Interviewer: The target is DJ-1 homolog C (DJ1C) from Arabidopsis thaliana, possibly a single domain of it. The site is a patch of loops and nearby helices and strands, rich in basic side chains and carrying two adjacent aromatics.

The target sequence: KKVLVPIGYGTEEIEAVVLVDVLRRAGADVTVASVEQKLEVEGSSGTRLLADVLISKCADQVYDLVALPGGMPGAVRLRDCEILEKIMKRQAEDKRLYGAISMAPAITLLPWGLLTRKRTTGHPAFFGKLPTFWAVKTNIQISGELTTSRGPGTSFQFALSLAEQLF

The starting antibody Fv: VH: EVQLVQSGAEVKKPGASVKVSCKASGYTFTDYYIHWVRQAPGQGLEWIGGINPDTGNTVYRRKFQGRVTMTADTSTSTVYMELSSLRSEDTAVYYCARDYDEGFDYWGQGTLVTVSS VL: DVQVTQSPSSLSASVGDRVTITCRSSQSLVDSTGDTYLSWYLHKPGKAPQLLIYEVSNRFSGVPDRFSGSGSGTDFTLTISSLQPEDFATYYCMQYIQFPYTFGQGTKVEIK

Computed backbone of the complex, before any changes:
Amino acid sequence: KKVLVPIGYGTEEIEAVVLVDVLRRAGADVTVASVEQKLEVEGSSGTRLLADVLISKCADQVYDLVALPGGMPGAVRLRDCEILEKIMKRQAEDKRLYGAISMAPAITLLPWGLLTRKRTTGHPAFFGKLPTFWAVKTNIQISGELTTSRGPGTSFQFALSLAEQLF
Amino acid sequence: EVQLVQSGAEVKKPGASVKVSCKASGYTFTDYYIHWVRQAPGQGLEWIGGINPDTGNTVYRRKFQGRVTMTADTSTSTVYMELSSLRSEDTAVYYCARDYDEGFDYWGQGTLVTVSS
Amino acid sequence: DVQVTQSPSSLSASVGDRVTITCRSSQSLVDSTGDTYLSWYLHKPGKAPQLLIYEVSNRFSGVPDRFSGSGSGTDFTLTISSLQPEDFATYYCMQYIQFPYTFGQGTKVEIK
């Protein structure tokens, strides 16, 4: 099972590292991709993270799961990455699994148009940006192929839910 | 198994309010949305609005904004729609309907509200 | 607001006839995931509406296979392959891609 975890400047370290660690321990082939110009990126709390590849190398790959960490400005860096947007739209169109935690549902997925009629949760500080009718306050929310979660405190639950769906 | 049972017919005078109930059974109440749809005599179906029973969040069609209030009581698995400042053109059969992934899959039996002077 | 328009407004048909009803929306009902949000309902006087078809072409549970839906983007069709006596009713399409949800004006199918 192939997994993509993109990261960028200001990515939330807990969310990214928990995703990678839990999914690799479950047996997934996890690729950490930088959306920046280099493999080393600084997370939202100053942690230096080293990606496996640049996102450009992922453009034509097929993933069983694409999982987005949050963080500010991390979620914005992911939102503005055109290659990642294309990967995610293809993921959704092909009915393959994708996930977003914390700020990523509201900041990254919503502008891409990927939340139409999706029951979603997200970071409390950005909850008001989610489509009001559809937004829920559960720790984990599955809506079709999309899984969303709230933040660093739900990172393990999020990663375990994705692992269960993969295997 | 899934049922939406609505309160009985109402006759009201112009300017009054009406509150219609919709009691759900046979499923987990907070997992599904409830919408209200009406049909006036000789007219088609008209969506009024909806409620997310999990959060209490609502959405209303603009023409009803300010006159309609939808609420949910999770302890009784019941949704309410209250329509105020009634007019003769509000005479209609009012339906509640359940929504998640499959459109409006189960509907209440309908409640006739008649507004006459 | 997204508007949907049905054609025809009414039709007369005999038992066994093939019936086709169209629904056109003022804008695409396809989202970024490729899903299309158009449903069809059957409504008889004195009864609640009944869901027939969701997401363009999926029959709801218990709906006879003589009912089928097709279409894409802005143009959609409900087909009844062999009309039965219980199928004389008014049919509505509904878009549910965005609020406000809107119904077509209805198509009344009457016995000839």

How should I read the results?

Designer: All structures and binding outcomes here come from computation, not measurement. Antibody residues are marked heavy or light, and the rest belong to the target. Numbering runs sequentially along each chain.

Interviewer: The first round is light F99->L in CDR-L3, where phenylalanine rests against F133 and W134. Is it likely to gain or lose affinity?

Designer: Likely neither; predicted affinity holds, and the starting design stays. Leucine touches both rings too, so a nonpolar side chain may be enough here.

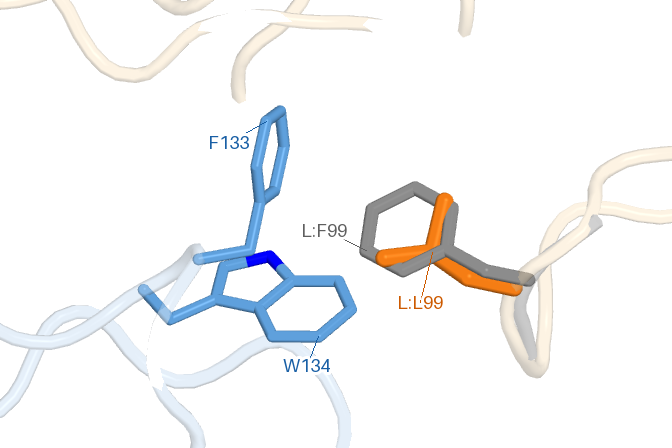
Light F99->L beside F133 and W134, with the old side chain gray, the new one orange and target residues blue. Throughout, dashed lines are the polar contacts of just the one model drawn; the text counts only contacts that most of the models share.

Interviewer: Light D35, in CDR-L1, forms a salt bridge with K95. True or false: light D35->Q costs some binding.

Designer: False; modelled binding is retained, though the swap isn't adopted. Glutamine only grazes K95 and K118. New contacts, including a salt bridge from heavy D31 to R119, may compensate.

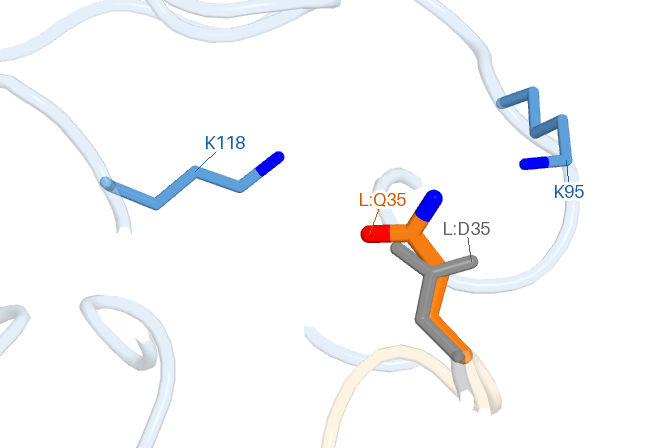
Light D35->Q with target K95 and K118.

Interviewer: Heavy D101, in CDR-H3, hardly reaches R117. Does heavy D101->Y sacrifice binding strength?

Designer: No, predicted strength improves, making this the best design so far. Tyrosine lies against S143 and hydrogen-bonds to it and to the G144 backbone, while heavy Y33 gains a hydrogen bond to R119. The longer reach probably helps.

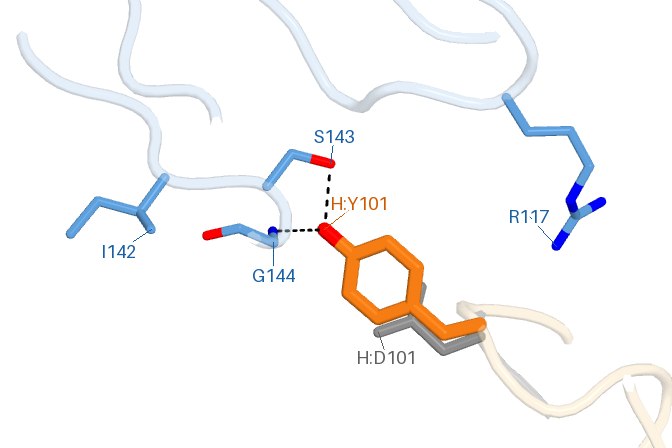
Heavy D101->Y with target R117, I142, S143 and G144.

Interviewer: Heavy Y101->T replaces that tyrosine, together with light F99->W against F133 and W134. Is affinity enhanced over the best design so far?

Designer: No, it is predicted to be comparable, and neither swap is kept. Tryptophan touches the same rings, while threonine makes no stable contact. Heavy Y100 now hydrogen-bonds to S143 and the I142 backbone, perhaps covering for the lost tyrosine.

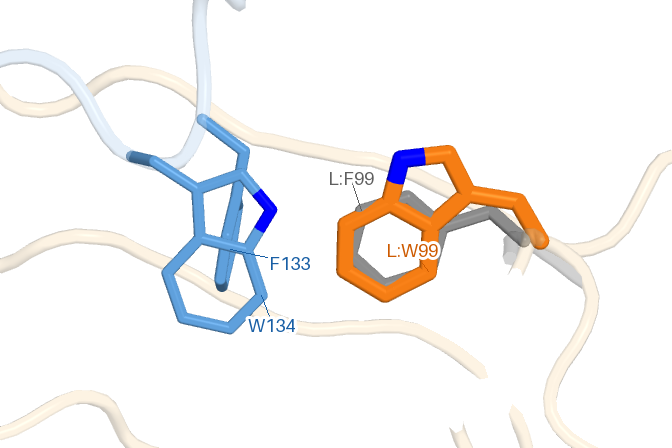
Light F99->W with target F133 and W134.

Interviewer: Now heavy Y101->T, by S143 and G144, comes with heavy T30->D in CDR-H1, whose backbone hydrogen-bonds to R119. How does affinity change?

Designer: It is predicted to stay about level, so neither is adopted. Aspartate keeps the backbone bond, which needs no particular side chain. Heavy Y100 again reaches I142, possibly offsetting the tyrosine's lost contacts, while light S32 loses its bond to W112.

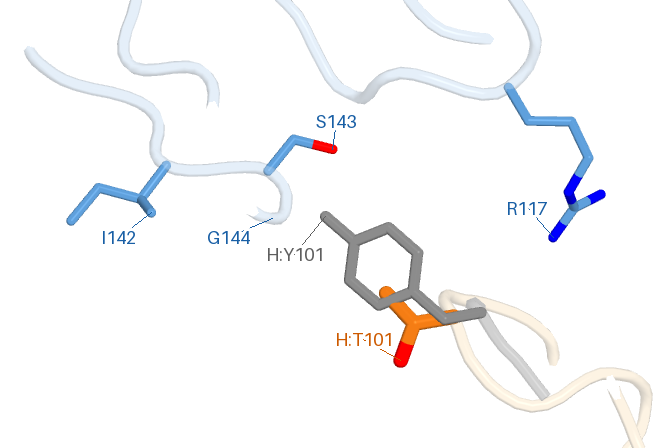
Heavy Y101->T with target R117, I142, S143 and G144.

Interviewer: Heavy H35 touches F133, heavy D99 salt-bridges R117, and light D31 touches T116. Tell me whether heavy H35->Y, heavy D99->E and light D31->H together tend to improve or spoil binding.

Designer: They spoil predicted binding badly and are dropped. The complex can't be modelled reliably, so contacts offer no explanation. All three side chains grow, which might crowd the interface, but none can be singled out.

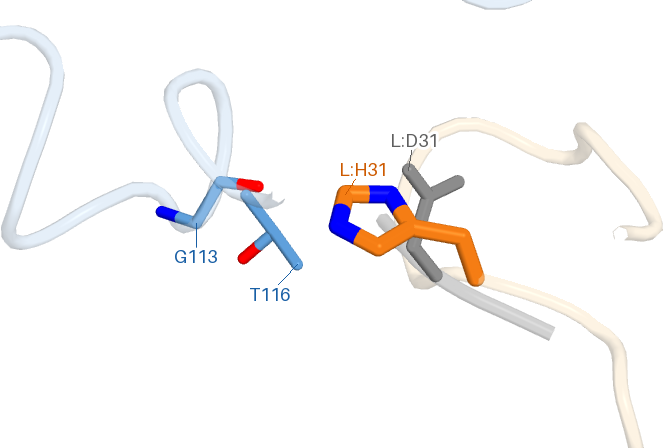
Light D31->H with target G113 and T116.

Interviewer: This round combines heavy V59->I, light S32->N, heavy Y101->T and light F99->W. The CDR-H2 valine touches F133, and the CDR-L1 serine meets G113 and the W112 backbone. The tyrosine engages S143 and G144, the phenylalanine F133 and W134. Is a gain or loss likely?

Designer: A slight gain in affinity is predicted, and all four carry forward. Asparagine keeps serine's contacts and adds K89, isoleucine and tryptophan keep their aromatic partners, and threonine just brushes R117. The last two swaps were neutral as a pair, so fuller packing by isoleucine, asparagine or both may be responsible.

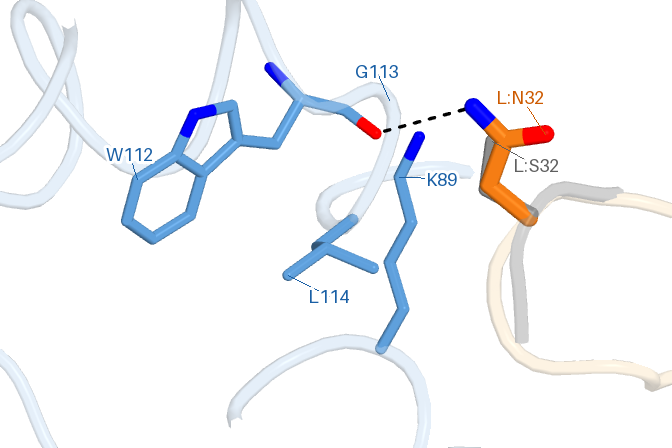
Light S32->N with target K89, W112, G113 and L114.

Interviewer: True or false: heavy T30->D, at the backbone bond to R119, plus light W99->F, against F133 and W134, costs binding.

Designer: False; computed binding is retained, and the best design so far stands. Both positions keep their contacts. Heavy D31 gains a salt bridge to R119 while heavy N57 loses its bond to the T132 backbone, perhaps an even trade.

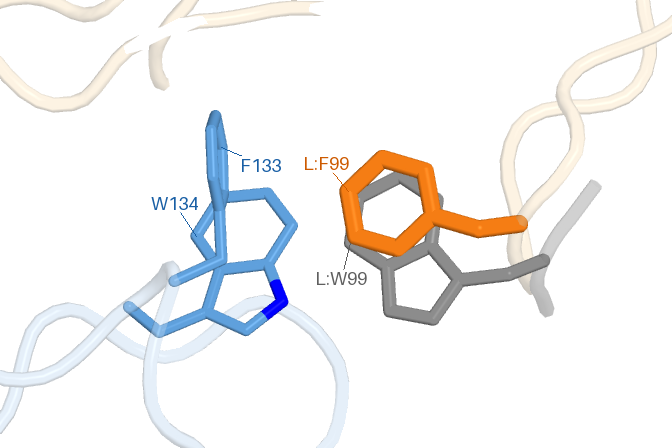
Light W99->F with target F133 and W134.

Interviewer: Light N32 contacts K89, G113 and W112, and light Y96, in CDR-L3, lies against R117. Do light N32->Y and light Y96->Q sacrifice strength?

Designer: Yes, a great deal of predicted strength is lost, and both are discarded. The new tyrosine shifts toward A92, L114 and T116, and glutamine bonds to R117 through its own backbone. R117 loses its salt bridge with heavy D99 and its bond to heavy Y100. Disturbing that arginine's surroundings is a plausible cause, though either swap could do it.

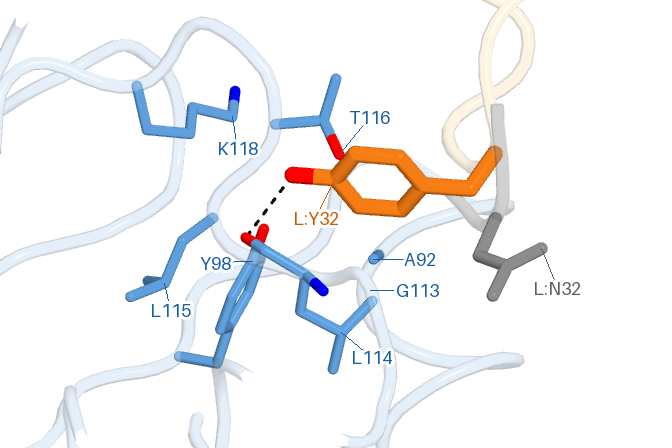
Light N32->Y with target residues including A92, G113, L114 and T116.

Interviewer: Next is light T33->Q, where CDR-L1 meets A92 and L114, with light W99->F at F133 and W134. Is affinity enhanced?

Designer: No, modelled affinity is slightly diminished, so neither stays. Glutamine keeps the packing and adds hydrogen bonds to Y98, K118 and the T116 backbone, and phenylalanine keeps both rings. However, heavy Y33 and heavy N57 lose bonds to R119 and T132. The new bonds may not repay those losses and the cost of shedding water.

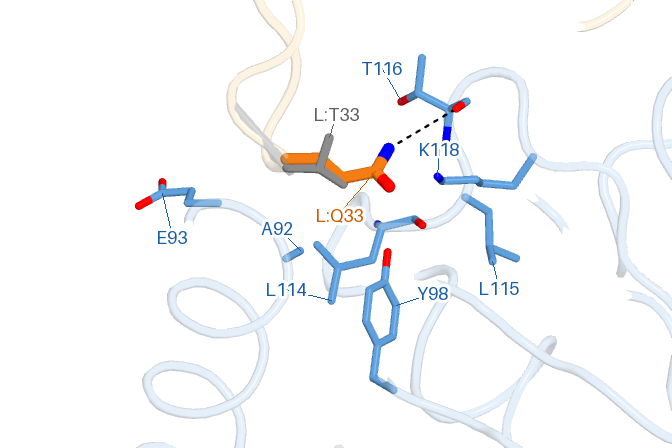
Light T33->Q with target residues including A92, Y98, L114, T116 and K118.

Interviewer: Take heavy T30->D at R119, light W99->F at F133 and W134, and heavy T101->P, where threonine skims R117. How does affinity change?

Designer: The prediction is that it rises, and this becomes the best design so far. Proline's backbone takes over from heavy Y100 in hydrogen-bonding to R117, heavy D31 salt-bridges R119, and the other two swapped positions keep their contacts. Those two swaps were neutral without proline, so it seems to make the difference here, perhaps by stiffening CDR-H3.

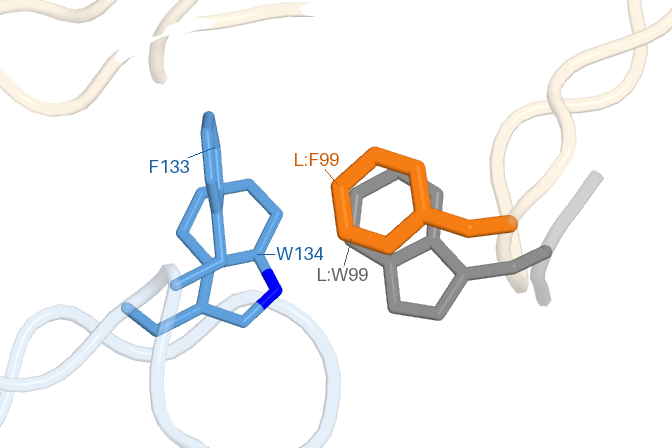
Light W99->F with target F133 and W134.

Interviewer: Tell me whether heavy D30->T, at the R119 backbone bond, with light F99->W, on F133 and W134, tends to improve or spoil binding.

Designer: It tends to spoil predicted binding, so both are rejected. The two positions keep their partners, and heavy Y100 gains contacts with R119 and W134. But heavy P101 lets go of R117, light N32 of K89 and light Y37 of T116, suggesting a small shift across the interface.

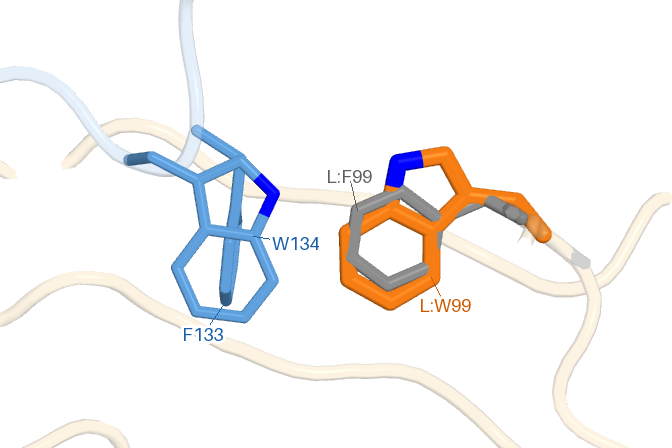
Light F99->W with target F133 and W134.

Interviewer: Assess light F99->W alone, against those same rings. Is it likely to gain or lose affinity?

Designer: Likely neither; computed affinity holds, and phenylalanine stays. Tryptophan again touches both rings. That points to heavy D30->T in the previous round, at least alongside tryptophan. Negative charge may suit the area around R119, although aspartate showed no evident benefit in the rounds without proline.

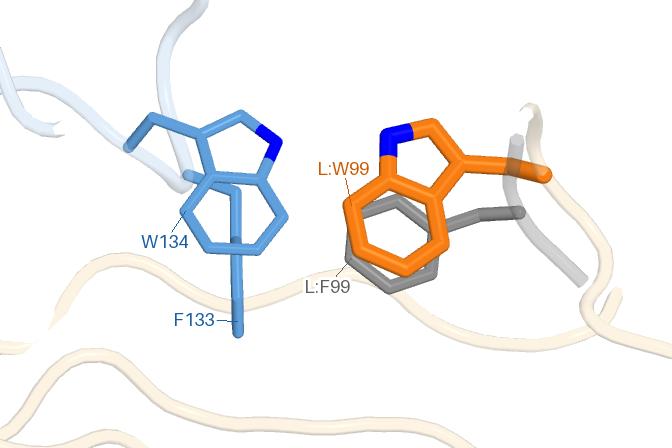
Light F99->W with target F133 and W134.

Interviewer: Heavy D31 salt-bridges R119, heavy G50 in CDR-H2 scarcely meets F133, and light N32 contacts K89, G113 and W112. True or false: heavy D31->W, heavy G50->I and light N32->S together cost binding.

Designer: True; predicted binding falls sharply, and none is kept. No trustworthy arrangement emerges, so the cause is uncertain. Losing a charge or adding bulk near F133 could contribute.

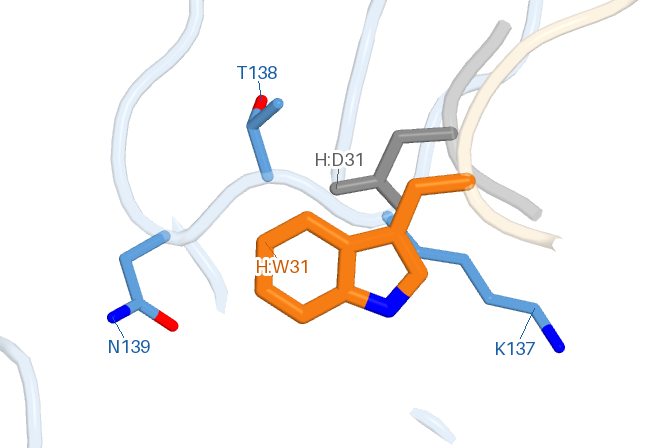
Heavy D31->W with target K137, T138 and N139, the old binder laid onto the new pose.

Interviewer: Which design is best overall?

Designer: The one carrying heavy T30->D, heavy V59->I, heavy D101->P and light S32->N. It is predicted to bind far better than the start, with a confidently modelled interface.

Its sequence: VH: EVQLVQSGAEVKKPGASVKVSCKASGYTFDDYYIHWVRQAPGQGLEWIGGINPDTGNTIYRRKFQGRVTMTADTSTSTVYMELSSLRSEDTAVYYCARDYPEGFDYWGQGTLVTVSS VL: DVQVTQSPSSLSASVGDRVTITCRSSQSLVDNTGDTYLSWYLHKPGKAPQLLIYEVSNRFSGVPDRFSGSGSGTDFTLTISSLQPEDFATYYCMQYIQFPYTFGQGTKVEIK

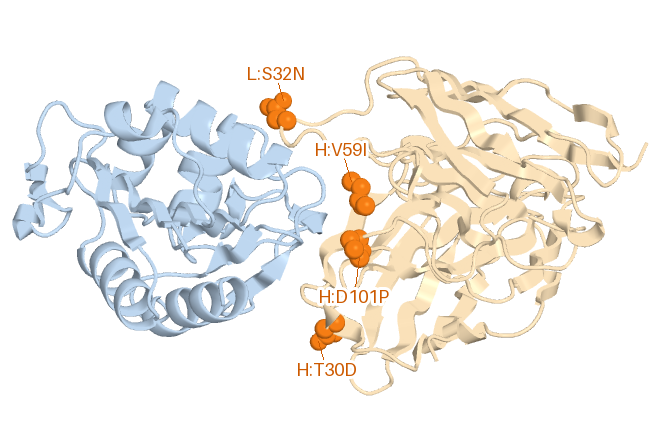
The whole final complex, with the target pale blue, the binder pale orange and side chains that differ from the start as orange spheres.

Interviewer: What does this target want from a binder?

Designer: The predictions favor acids and aromatics around its arginines: heavy D99 with light Y37, light Y96 and light Y101 at R117, and heavy D30, heavy D31 and heavy Y33 at R119. Proline suits heavy 101, where tyrosine also improves on aspartate.

They favor close packing on F133 from heavy Y33, heavy H35, heavy I59 and light 99, which accepts phenylalanine, leucine or tryptophan. Compact polar residues suit light 32 and light 33, while the K95 salt bridge appears dispensable.

They disfavor combinations that add bulk at heavy 35 or heavy 50, or that disturb the arginines' partners, although those effects aren't isolated. Extra hydrogen bonds alone don't ensure better predicted binding.